Scientist: The surface this antibody Fv covers is a patch of helices and loops on a bacterial DUF6922 domain-containing protein, with exposed aromatic side chains among charged ones.

The target sequence is: MNGIPERLWKLFWDVDPEKIDLQTNRFYVLQRILECGDLDAVQWMWSRFKKSEIGEALCRFRGYSRKSANFWATVLEVPKEKVLCLRKSSLAKPKNIWPY

The starting design, numbered sequentially along each chain, is: VH: EVQLVESGGGLVQPGRSLRLSCTTSGFTFSKHNMSWFRQAPGKGLEWVGFILRKAAGSTAEYAAFVKGRFTISRDDSRSIAYLQMTSLKPEDTAVYYCSRPDDNIYAYAYWGQGTLVTVSS VL: DILMTQTPLSLSVTPGQPASISCKSSQSLLDGLGKNRLYWYLQKPGQSPQLLIYEASNRFSGVPERFSGSGSGTDFTLKIRRVEAEDVGVYYCMQSRQLPITFGQGTKVEIK

This is the structural model for those sequences.
Amino acid sequence: MNGIPERLWKLFWDVDPEKIDLQTNRFYVLQRILECGDLDAVQWMWSRFKKSEIGEALCRFRGYSRKSANFWATVLEVPKEKVLCLRKSSLAKPKNIWPY
Amino acid sequence: EVQLVESGGGLVQPGRSLRLSCTTSGFTFSKHNMSWFRQAPGKGLEWVGFILRKAAGSTAEYAAFVKGRFTISRDDSRSIAYLQMTSLKPEDTAVYYCSRPDDNIYAYAYWGQGTLVTVSS
Amino acid sequence: DILMTQTPLSLSVTPGQPASISCKSSQSLLDGLGKNRLYWYLQKPGQSPQLLIYEASNRFSGVPERFSGSGSGTDFTLKIRRVEAEDVGVYYCMQSRQLPITFGQGTKVEIK
């Protein structure tokens, strides 16, 4: 039970899911579920990880869409100013190669 | 030696169907995801979709432009991946490639020679 | 979708001279493993694409040392220290950070 369940491997197209360690690579797994997870993936995520860990994964990276980041910030009760994808500096450079 | 060979391309009329095959050898096919890519004449590369390995349920994902018209499938007993194309359009004219990731770096390192599909009246 | 923009789209290079190709993505390609999901391919005339660089900066097995990749996040560069006749073809950057997988438009490298 230390691996990603096979039913969720569809979310991990860019790695060998059998080589992913849930302790050392947890932020990769959390990041992918927050980006792309369906209800089953989300239910597994909550059963396996603490709310605080999930919130940290949301806050660490700039790879989420604004829509996804807003949704999860609300659900996880994370202040939006702590979420990199929602910070003003991410929006203040619309002429860069990032649209937000 | 890893080998991928595409076949089944040819000239077809718009609105018709065609099935491409990716015949593989030199590795355990059922343990690998497979992608299809295409390249229109004189144009760049474009991802068509992939099919996950058997253990992942052989689930397929597709680029938006082919959704609903193409189906990717696999026959693990024969080590063949398929691309079933229906409702073909002239803009589907391309060389179609299959590719599989390298085991260690998990990047698309192994490609077939490609098979040409021409959709024209 | 992540847009991949290559510049220049065409290069003519004197043999033995360096070449440099830029690839910019519309979103960060850095994932939660600390890897940039950015790949460089060469398609020689009449051939299938061949992988040169994986994860932005690592040469794939068998790729000559004159090829190097650099960059992170959204800005990436492929460099050929001394271009040889066999390096002629079209170079593509590709991202697998998000589905759909997307490519740059390609950079055609020719020998003067």

Colleague: All the structures and binding effects here are computed predictions, not measurements. Each trial is compared with the parent sequence, the best design up to that point.

Scientist: VL L99 rests against the target's W13. What does L99F do?

Colleague: It is predicted to diminish binding sharply. No reliable pose emerges, so I can only infer that a rigid ring fits poorly where leucine meets the tryptophan.

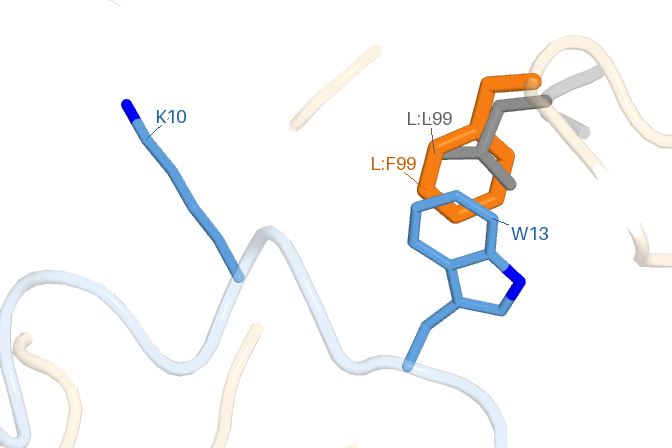
VL L99F beside target K10 and W13, with the old side chain gray, the new one orange and target residues blue. Throughout, dashed lines are the polar contacts of just the one model drawn; the text goes by what most predictions agree on, which may be fewer bonds.

Scientist: What about VL L33R + R37Y? L33 lies against target N25 and Y28, while R37 packs on target D14, forming a salt bridge and hydrogen bonding to its backbone.

Colleague: That is a large predicted loss, with no dependable pose. Tyrosine cannot supply the charge pairing, and arginine may suit leucine's spot poorly, but either mutation could be responsible.

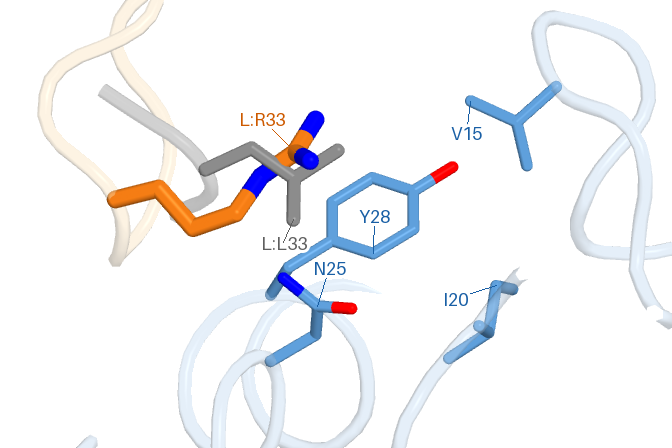
VL L33R with target V15, I20, N25 and Y28.

Scientist: VL D31 sits near the similarly charged target D14. Suppose it changes along with L33, in VL D31Y + L33Y?

Colleague: The design is expected to be a weaker binder. Y31 packs on target Y28, Q31 and R32 and hydrogen bonds to R32 and E35, while Y33 meets target F27. However, the pose shifts and VL R37 loses its bond to the D14 backbone. The rings may make their new contacts at the cost of the original fit.

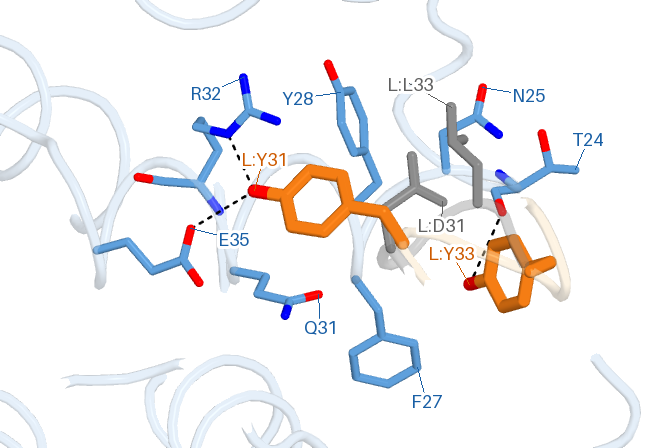
VL D31Y + L33Y with target N25, F27, Y28, Q31, R32 and E35.

Scientist: VH F50 packs against target W13. How does VH F50V + VL R37H fare, which also replaces the arginine at D14?

Colleague: It is a far poorer predicted binder, and its placement is uncertain. Valine has less reach and histidine is mostly uncharged, so both contacts may suffer.

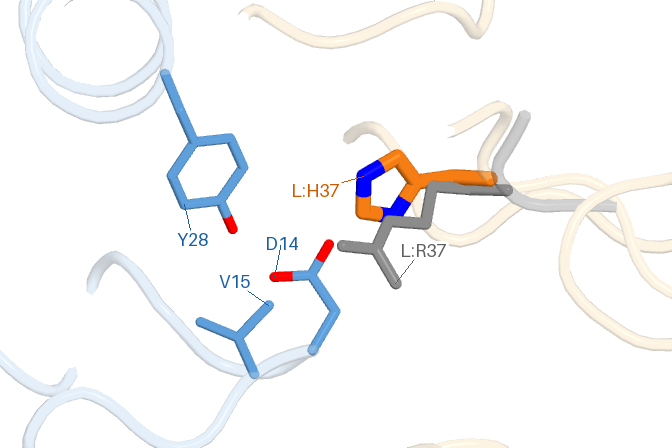
VL R37H with target D14, V15 and Y28.

Scientist: And VH R53L + Y106R? R53 lies on target W9 and pairs with D16, and Y106 spans target W13 through D16.

Colleague: Predicted binding drops steeply, without a trustworthy pose. Losing the salt bridge or the tyrosine's broad face could matter, and this trial cannot separate them.

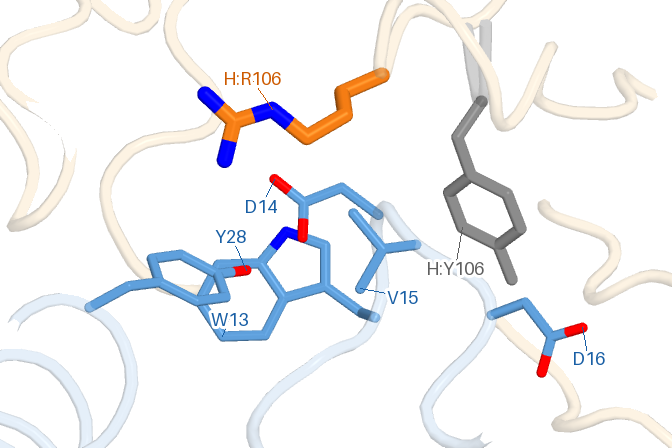
VH Y106R with target W13, D14, V15, D16 and Y28.

Scientist: Take VL R37K alone, again replacing the arginine that holds target D14.

Colleague: That is predicted to boost binding, and it becomes the parent sequence. Lysine keeps the packing, the salt bridge and the backbone hydrogen bond. Its smaller charged tip might fit more easily, but the contacts don't explain the gain.

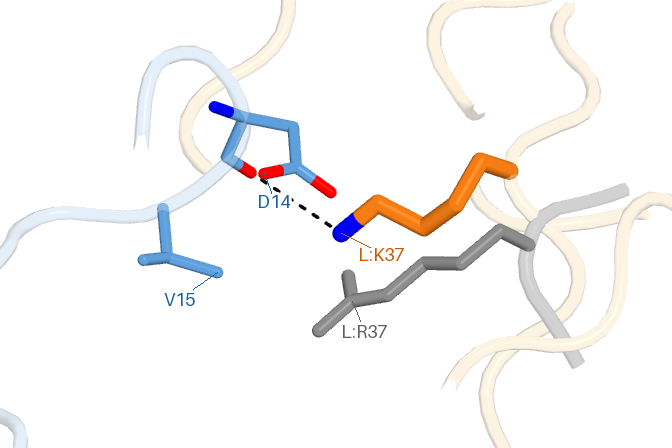
VL R37K with target D14 and V15.

Scientist: What happens with VH A55K + VL D31N? A55 only grazes target E6 and W9, and D31 still faces the negative charge of D14.

Colleague: This is a predicted gain, and both mutations join R37K in the parent sequence. K55 packs on target E6 and W9 and forms salt bridges with E6 and E18. N31 hydrogen bonds to D14 and rests on Y28, although VL K37 loses its salt bridge to D14. Adding attraction and removing repulsion are both plausible causes, and neither mutation is tested alone.

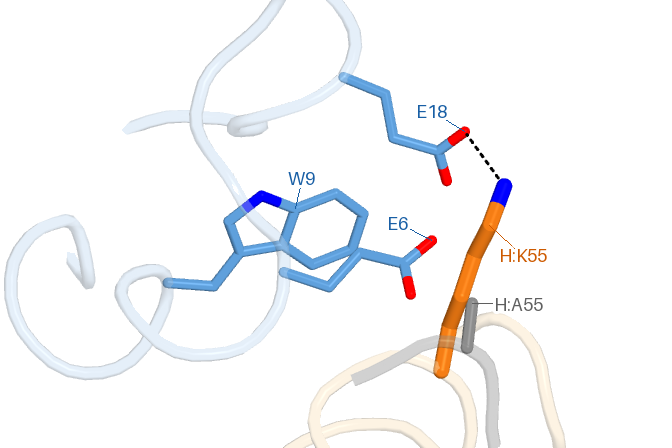
VH A55K with target E6, W9 and E18.

Scientist: Consider VH F50I + N104S. F50 covers target W13, and N104 just brushes target K19.

Colleague: The result is expected to be a much weaker binder. I50 scarcely reaches W13, S104 stays marginal at K19, and VL N31 loses its bond to D14. I suspect the missing ring, though the serine may contribute.

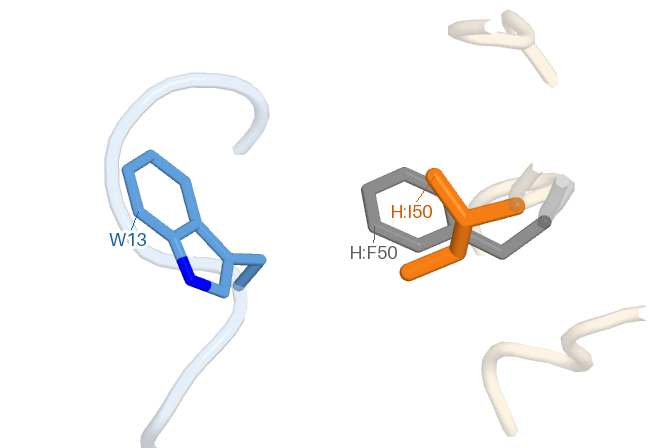
VH F50I with target W13.

Scientist: VH Y106 now lies along target D14, V15 and D16, and the backbone of VL S96 hydrogen bonds to target W13. What of VH Y106D + VL S96D?

Colleague: It is a poorer predicted binder. D106 bonds to the D16 backbone and forms a salt bridge with target K19, while VH N104 and VL L33 pick up contacts with K19 and I20. But D106 no longer covers D14, and D96, though keeping the W13 bond, puts negative charge near D14. Those costs may outweigh the additions.

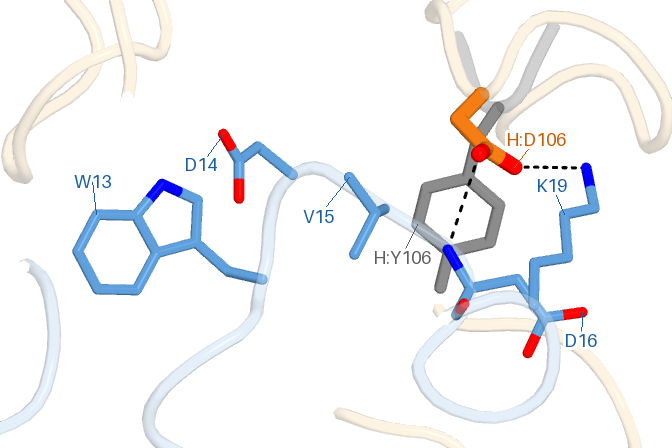
VH Y106D with target W13, D14, V15, D16 and K19.

Scientist: VL Q98 makes only glancing contact with target W13 and K95. Does Q98L matter?

Colleague: Predicted binding is essentially unchanged, so the parent sequence keeps glutamine. Leucine also just skims W13, and VL R97 no longer sits close to target R32. This side chain seems to contribute little.

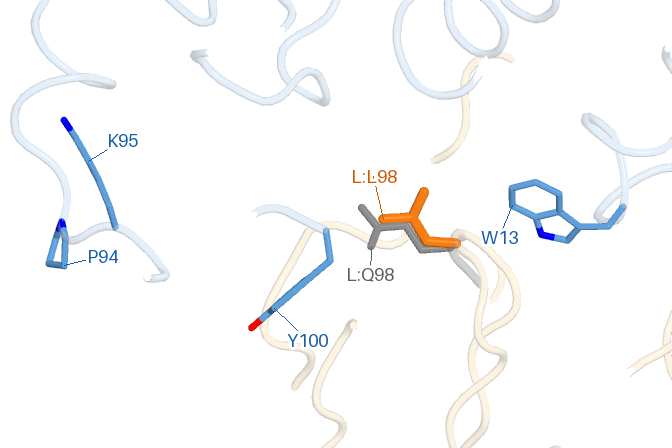
VL Q98L with target W13, P94, K95 and Y100.

Scientist: In the parent sequence, VL R97 pairs with target E35 but sits near the positive R32. How does R97Q compare?

Colleague: It comes out as a predicted loss. Glutamine makes only faint contact with target W13, D14, Q31 and R32, and the bond from VL N31 to D14 disappears. The E35 salt bridge is apparently worth the nearby repulsion.

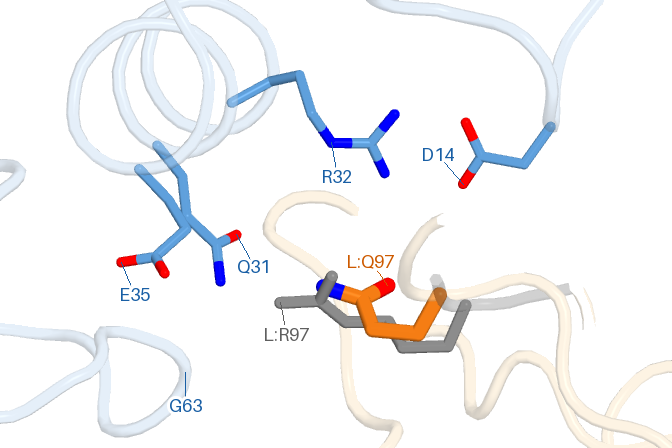
VL R97Q with target D14, Q31, R32, E35 and G63.

Scientist: And VL S96K, at the serine whose backbone bonds to target W13?

Colleague: This mutation is predicted to diminish binding. Lysine packs on W13 and D14, but the backbone bond goes and the pose moves. VH Y106 and VL I101 gain contacts with target V15 and W13, while VH R53 leaves W9 and VL N31 loses its D14 bond. The site may be too tight for a long side chain.

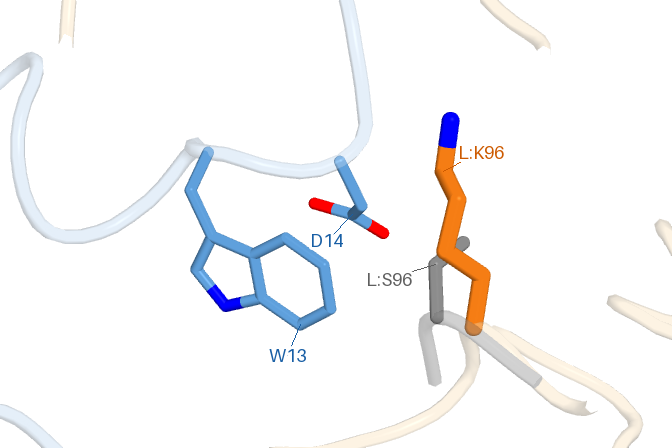
VL S96K with target W13 and D14.

Scientist: What about VH F50L + VL L33N, replacing the ring on target W13 and the leucine on target N25 and Y28?

Colleague: Expect a weaker binder. N33 keeps the packing and adds a hydrogen bond to N25, and VL K37 regains its salt bridge. Yet L50 hardly meets W13, VH K55 loses its pairing with E6, and VL N31 and S96 lose their hydrogen bonds. A looser hold on W13 may unsettle the rest, though either mutation could contribute.

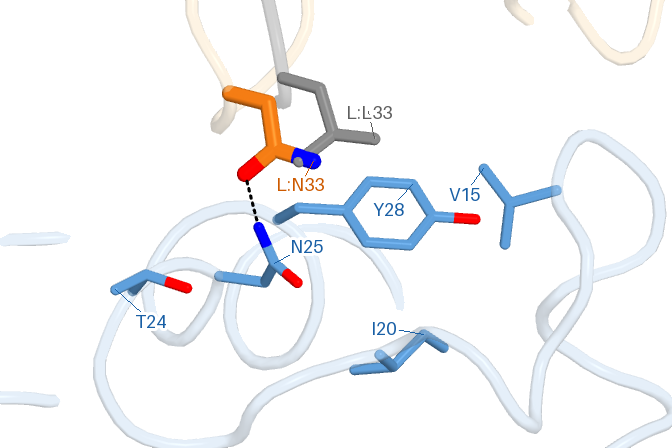
VL L33N with target V15, I20, T24, N25 and Y28.

Scientist: How does VH Y106S do by itself, given that the tyrosine covers target D14 through D16?

Colleague: The predicted loss is large. Serine makes little contact with that loop, the pose shifts, and the hydrogen bond to target K19 passes from VH D103 to N104. The tyrosine's breadth probably helps seat the antibody.

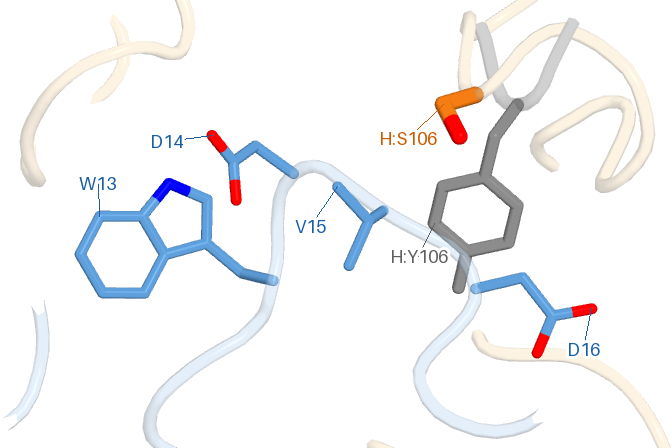
VH Y106S with target W13, D14, V15 and D16.

Scientist: And VH F50L alone, at the contact with target W13?

Colleague: It is a poorer predicted binder. Leucine only grazes W13, with no other contact changes evident. That suggests the ring's packing matters, and F50L could account for the loss seen alongside L33N.

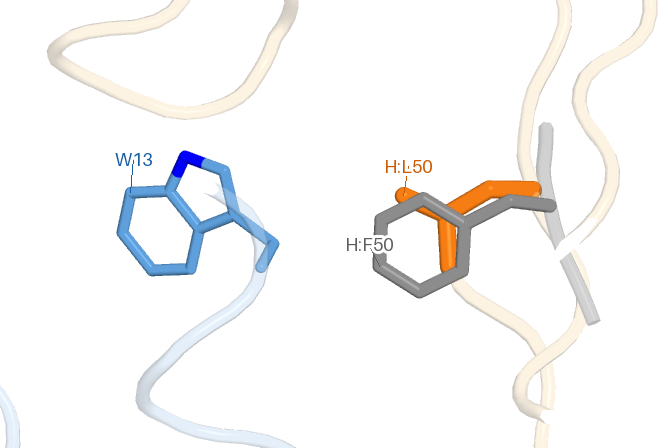
VH F50L with target W13.

Scientist: Which design is best overall?

Colleague: The one carrying VH A55K + VL D31N + VL R37K. It is expected to be a much stronger binder than the starting design, and its interface is predicted with confidence.

Its sequence is: VH: EVQLVESGGGLVQPGRSLRLSCTTSGFTFSKHNMSWFRQAPGKGLEWVGFILRKKAGSTAEYAAFVKGRFTISRDDSRSIAYLQMTSLKPEDTAVYYCSRPDDNIYAYAYWGQGTLVTVSS VL: DILMTQTPLSLSVTPGQPASISCKSSQSLLNGLGKNKLYWYLQKPGQSPQLLIYEASNRFSGVPERFSGSGSGTDFTLKIRRVEAEDVGVYYCMQSRQLPITFGQGTKVEIK

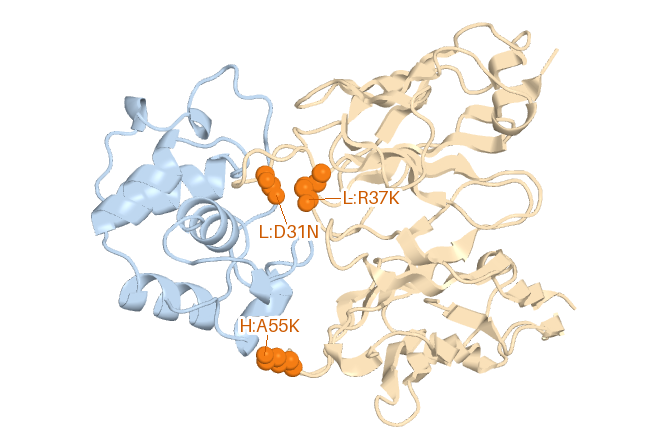
The final complex, with the target pale blue, the binder pale orange and the side chains that differ from the start as orange spheres.

Scientist: So what does this target want from a binder?

Colleague: The predictions favor a close fit around the target loop from W13 to D16. That means aromatic rings at VH F50 and Y106, leucine at VL 99, and a small, uncharged serine at VL 96. At target D14 they favor lysine over arginine at VL 37. Positive side chains meet the other acidic residues: VL R97 at E35, VH R53 at D16 and E18, and VH K55 at E6 and E18. K55 and the neutral VL N31 beside D14 are supported only as a pair.

They disfavor shrinking those rings, adding bulk at VL 96 or 99, giving up the E35 salt bridge and, less certainly, placing negative charge near D14. New contacts are no assurance of a predicted gain when existing ones are displaced.